Engineer: The binder covers a strand edge and the neighboring hydrophobic patch on a beta/gamma crystallin 'Greek key' domain-containing protein from Gnathostomata.

The target, possibly a single domain, is: MAKIIFYEDRNFQGRHYECSNDCADLSPYFSRCNSMRYRGGNYRMKIYERPDFGGQMMEFMDDCPSVYDRFRYRDIHSCHVMDGYWTFYEHPNYRGRQYFMRPGEYKRYSDWGGFNSTIGSFRRMRDF

The starting minibinder, 67 residues long, is: SRRYWRRLRRIGKQIVPAYAKVVGIPSIRDAVRALREAILGGEQVQFNGQVDLDDFIEVLEKLEAEQ

Predicted complex (target, then binder):
Amino acid sequence: MAKIIFYEDRNFQGRHYECSNDCADLSPYFSRCNSMRYRGGNYRMKIYERPDFGGQMMEFMDDCPSVYDRFRYRDIHSCHVMDGYWTFYEHPNYRGRQYFMRPGEYKRYSDWGGFNSTIGSFRRMRDF
Amino acid sequence: SRRYWRRLRRIGKQIVPAYAKVVGIPSIRDAVRALREAILGGEQVQFNGQVDLDDFIEVLEKLEAEQ
Repeated sequence: MAKIIFYEDRNFQGRHYECSNDCADLSPYFSRCNSMRYRGGNYRMKIYERPDFGGQMMEFMDDCPSVYDRFRYRDIHSCHVMDGYWTFYEHPNYRGRQYFMRPGEYKRYSDWGGFNSTIGSFRRMRDF
Repeated sequence: SRRYWRRLRRIGKQIVPAYAKVVGIPSIRDAVRALREAILGGEQVQFNGQVDLDDFIEVLEKLEAEQ
């Protein structure tokens, strides 16, 4: 989900207002906006060695072409997709069976539809 | 590329309604026009990726025409 930050002053200074959901949490509007930042969809995911978010954990904000090279395992037993949509792949380099990962908690591999825990790579779904 | 233009269009569709609410413009068409004029007048916009500001202005012109 994209976030937009509006600043009253130039150079991203002064009072600012963050919009992430129709600006429902903004105070009454101001007629003054002199700079803004667009933060396109954030991507955050934690992967875990064991089911139920146990064991070693690693956090990702970007693509991973080889899970083994970063996590030292050829599998993922649980994960928490905090921001963005992700694709899990059975093999390294985005090959093999795919699993589409919406934001949410996945306490074990069956929660994403897998028959086993083998995940070789994953990447952000930037077009979604 | 096609992907680049689709992304710019998506960005515009997300920024315009938020801008309209922040500056108190009830019409989406008028908010698009106001945003385009503000950017042309020097309002700073930072994106989290490569965006040519002239291309973004073109996207805003197209979005205005669709209203």

Analyst: All structures here are modelled, so every effect on binding is a prediction rather than a measurement. The binder's first helix lies on target I4, F6 and Y38, while its strand, Q44 to F47, pairs with target M36 to Y38. Each step alters the template, the best binder so far.

Engineer: What about V22S and Q46D? V22 touches target F6 and L26; Q46's side chain meets target F12 and R37.

Analyst: The pair is predicted to be deleterious. No reliable pose emerges, but both side chains may be too small or polar to preserve the packing.

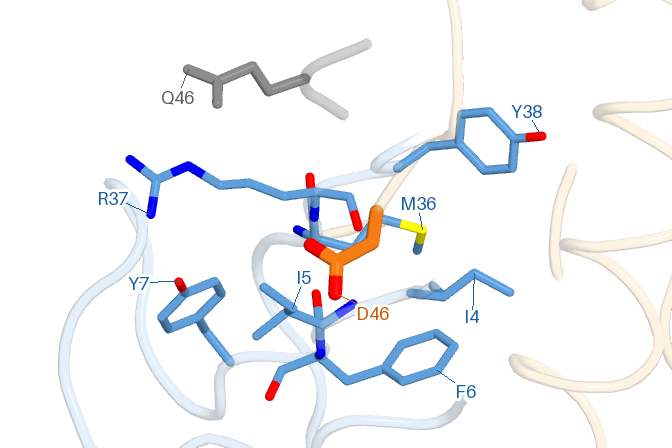
Q46D is overlaid on the template's pose near target M36, R37 and Y38, with the old side chain gray, the new orange and target residues blue. Throughout, dashed lines are the polar contacts of just the one model drawn; only those that persist from model to model count as bonds in the text.

Engineer: And A18G with E43P? A18 rests on target F6 and C19, and loop residue E43 on target C33, N34 and M36.

Analyst: The modelled interaction gets weaker. Placement is uncertain; glycine may loosen the helix, or proline may distort the approach to the strand.

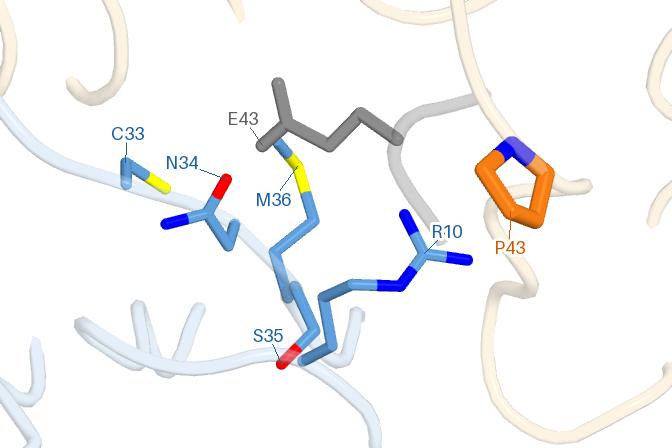
E43P is overlaid on the template's pose beside target C33, N34 and M36.

Engineer: Take A18Q and V22L, both over target F6, plus Q44I, where glutamine hydrogen-bonds to target N11.

Analyst: That is predicted to diminish binding. The new contacts are unresolved, though larger helix residues could crowd the patch, and isoleucine cannot make side-chain hydrogen bonds.

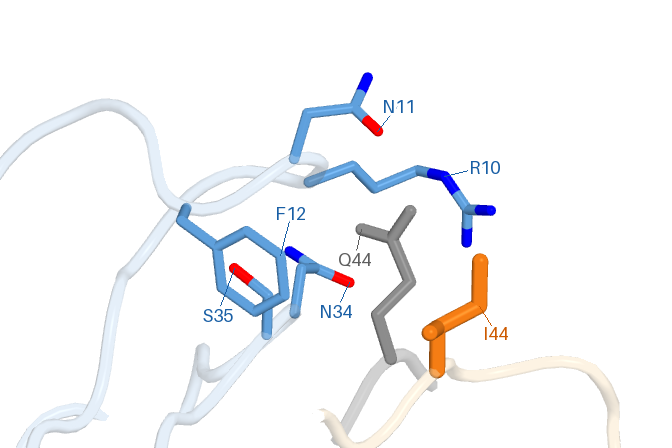
Q44I is superimposed on the template near target N11, F12 and S35.

Engineer: How about Q14A, N48D and A65K? Q14 hydrogen-bonds to target Y38, N48 meets target Y38 to G40, and A65, in the third helix, has no lasting contact.

Analyst: The step is predicted to be neutral, so the template stays. A14 only grazes target I4 and Y38, and binder F47 stops packing on that tyrosine. D48 keeps asparagine's contacts, probably through its similar shape.

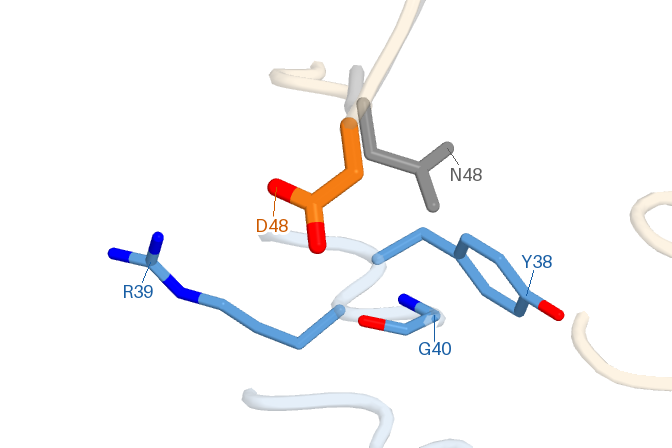
N48D is shown with target Y38, R39 and G40.

Engineer: Suppose N48D comes with G49Q, at a loop glycine with no regular partner.

Analyst: That is predicted to be beneficial and becomes the template. D48 adds a hydrogen bond to the target's G41 backbone, and Q49 brushes the surface, although binder I15, L35 and E43 lose some packing. Aspartate may suit the positive target R39, but neither swap is isolated.

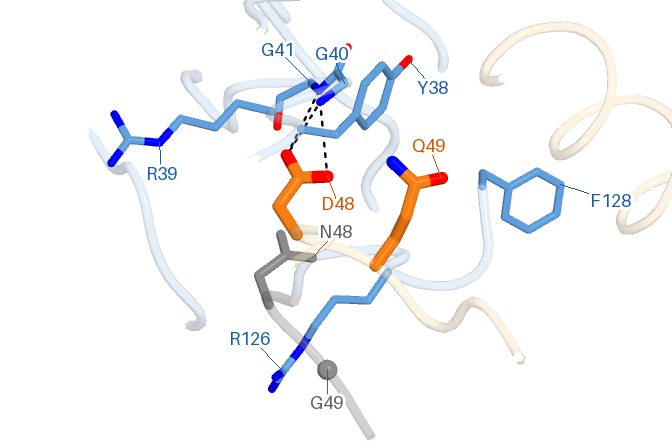
N48D and G49Q appear with target Y38 to G41, R126 and F128.

Engineer: What of Y19T and D48S? Y19 lies against target F6 and M36, while D48 holds target G40 and G41.

Analyst: They are predicted to be very damaging. The pose is unsettled; lost aromatic bulk or lost charge could be responsible.

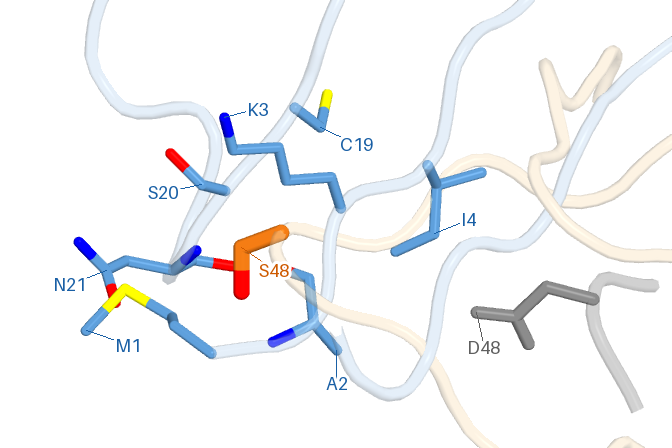
D48S is overlaid on the template's pose, with target M1 to I4 and C19 to N21 drawn.

Engineer: Consider Q44E and Q50M. Q44 contacts target N11 and S35, and loop residue Q50 scarcely reaches target D127.

Analyst: These are predicted to boost binding, and both carry forward. M50 nestles against target M82, P103 and G104, with a backbone bond to M82. E44 loses one bond to target N11 but touches F12, while binder F47 and D48 gain bonds to target Y85 and G84, respectively. The wider footprint plausibly helps.

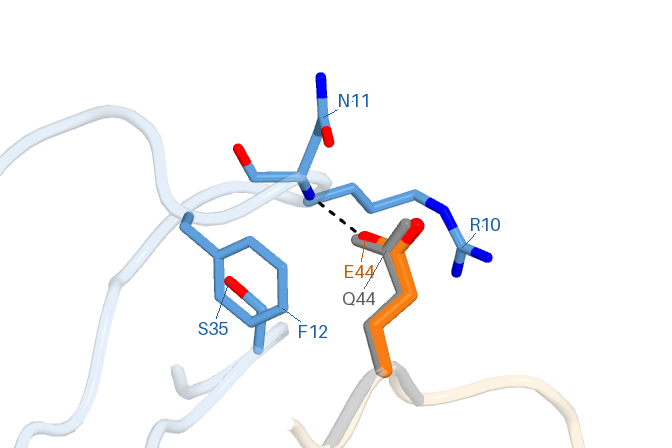
Q44E appears near target N11, F12 and S35, with the old binder overlaid on the new pose.

Engineer: And A18T, L35E and E43G? A18 faces target F6 and C19, second-helix L35 lies by target M36, and E43 touches target C33 and N34.

Analyst: The modelled interaction gets much weaker, with no dependable arrangement. Branching at 18, charge beside methionine or a floppier loop might each contribute.

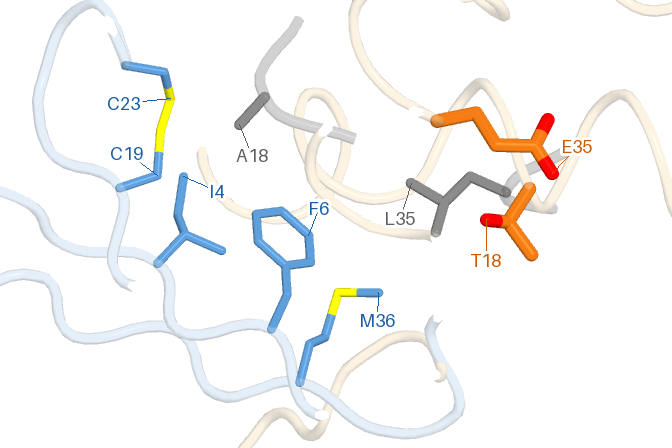
A18T and L35E are superimposed on the template near target F6, C19 and M36.

Engineer: What about I11F and D48F? I11 leans on target Y38; D48 now also engages target G84 and Y85.

Analyst: The combination is predicted to be severely harmful. Where the rings sit is unclear, but either could crowd its site, and phenylalanine lacks aspartate's hydrogen-bonding side chain.

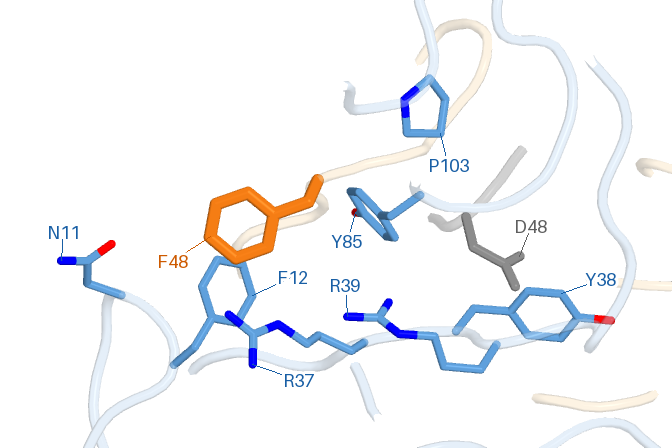
D48F is overlaid on the template's pose near target Y38, R39 and Y85.

Engineer: How do I15T and Y19F fare? I15 covers target I4 and Y38, and Y19 covers target F6 and M36.

Analyst: They are predicted to diminish binding sharply. Without a trustworthy pose, reduced hydrophobic contact at 15 and the missing hydroxyl at 19 both remain possible causes.

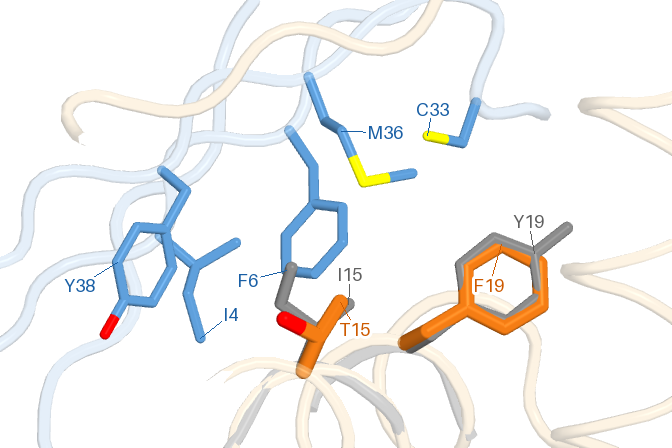
I15T and Y19F are superimposed on the template beside target I4, F6, M36 and Y38.

Engineer: Take I11S, V45E and Q46Y. I11 touches target Y38, V45 touches target M36, and Q46 hydrogen-bonds to target R37, R39 and Y85.

Analyst: This step is predicted to be strongly deleterious. Its geometry is undetermined, but it probably sacrifices hydrophobic packing and glutamine's polar network.

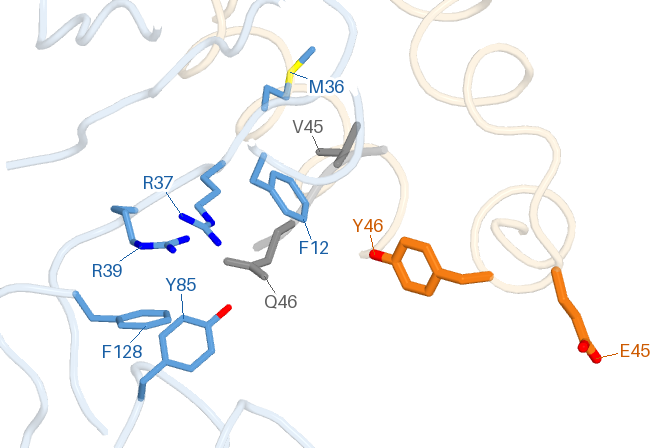
V45E and Q46Y are overlaid on the template's pose near target M36, R37, R39 and Y85.

Engineer: And V23L, E44H and D48G? V23 skims target C33, E44 bonds to the target's N11 backbone, and D48 bridges target G40 and G84.

Analyst: The modelled interaction gets far weaker. No clear pose explains why, though glycine would remove any hold the aspartate side chain provides.

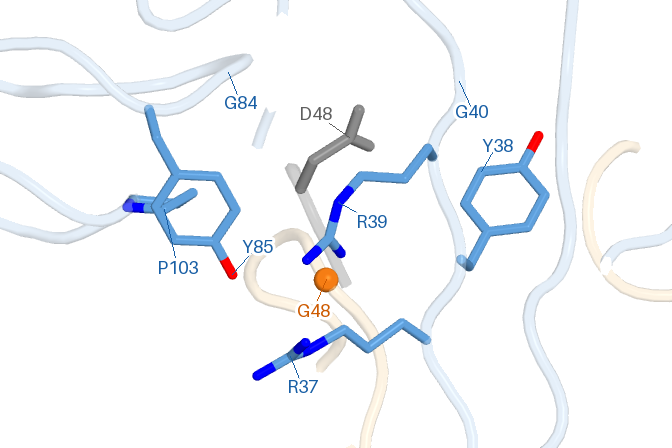
D48G is superimposed on the template near target R39, G40, G84 and Y85.

Engineer: What about A18V and Y19I, neighbors that both touch target F6?

Analyst: They are predicted to be highly damaging. The binder cannot be placed reliably; beta-branched residues may suit both the helix and this patch poorly.

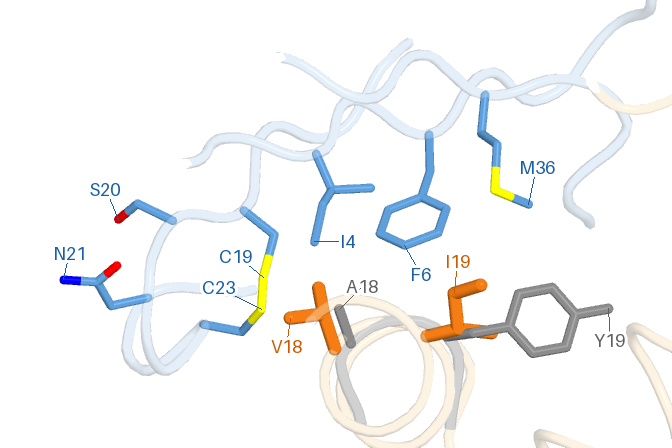
A18V and Y19I are overlaid on the template's pose beside target F6, C19 and M36.

Engineer: Consider V23M, E43M and E44Q. V23 and E43 lie by target C33, and E44 meets target N11 and F12.

Analyst: The trio is predicted to be advantageous and becomes the template. M23 reaches target F30 and R32, and M43 spans target C33 to M36. The restored Q44 regains its bond to target N11 and pairs with N34. Target M36 now contacts binder I15 instead of Y19. Flexible methionines may fill this surface better, though the credit cannot be divided.

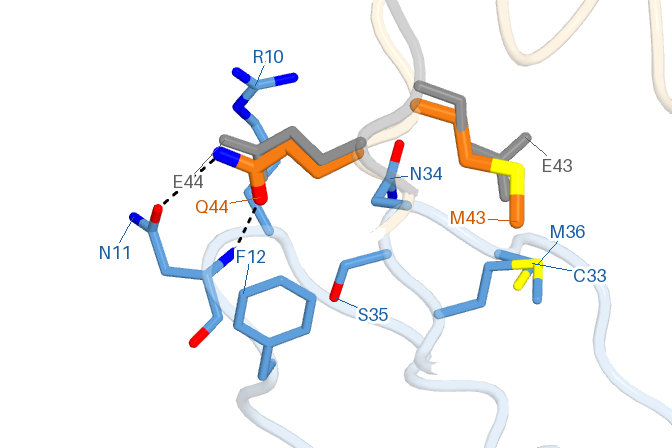
E43M and E44Q are shown with target R10 to F12 and C33 to M36.

Engineer: How about Q14W and D48H? Q14 bonds to target Y38, and D48 to target Y38, G40, G41 and G84.

Analyst: The pair is predicted to be very harmful. W14 spreads across target A2 to I4, S20 and Y38, but H48 loses the bonds to all three target glycines. That loss may outweigh the added packing.

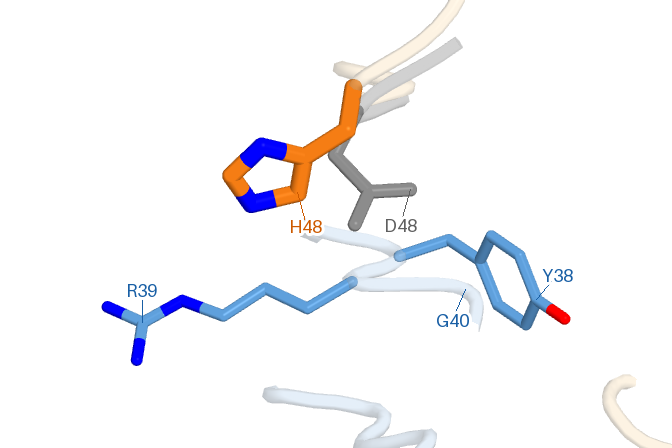
D48H appears beside target Y38, R39 and G40, with the old binder overlaid on the new pose.

Engineer: And Q14V with F47W, where both old residues rest on target Y38?

Analyst: They are predicted to be tolerated, without gain, so the template stands. V14 makes only glancing contact, while W47 keeps the packing on target Y38 and the backbone bond to Y85. Either aromatic ring seems adequate.

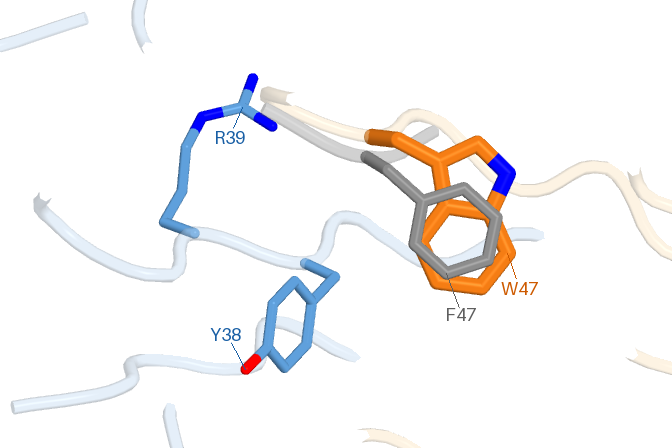
F47W is shown with target Y38 and R39.

Engineer: Which design comes out best?

Analyst: The one carrying V23M, E43M, N48D, G49Q and Q50M. Its interface is confidently modelled, and its predicted binding is far better than the start's: SRRYWRRLRRIGKQIVPAYAKVMGIPSIRDAVRALREAILGGMQVQFDQMVDLDDFIEVLEKLEAEQ

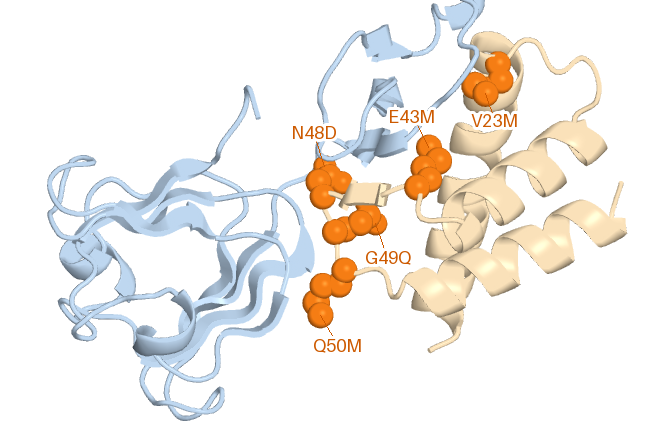
The final complex shows the target in pale blue, the binder in pale orange and side chains changed from the start as orange spheres.

Engineer: So what does this target want?

Analyst: The predictions favor a hydrophobic helix face over target I4, F6 and Y38: isoleucines at binder 11 and 15, small alanine at 18, tyrosine at 19 and valine at 22. They also favor a strand paired with target M36 to Y38, with glutamine or glutamate at 44, valine at 45, glutamine at 46 and an aromatic at 47. Aspartate at 48 links two target loops, and methionines at 23, 43 and 50 extend the packing, while 14 appears to accept smaller residues.

Because the swaps come in groups, these preferences are inferences. The predictions argue against enlarging 18, making the hydrophobic contacts polar, putting glycine or proline at 43, or giving up the loop hydrogen bonds at 48.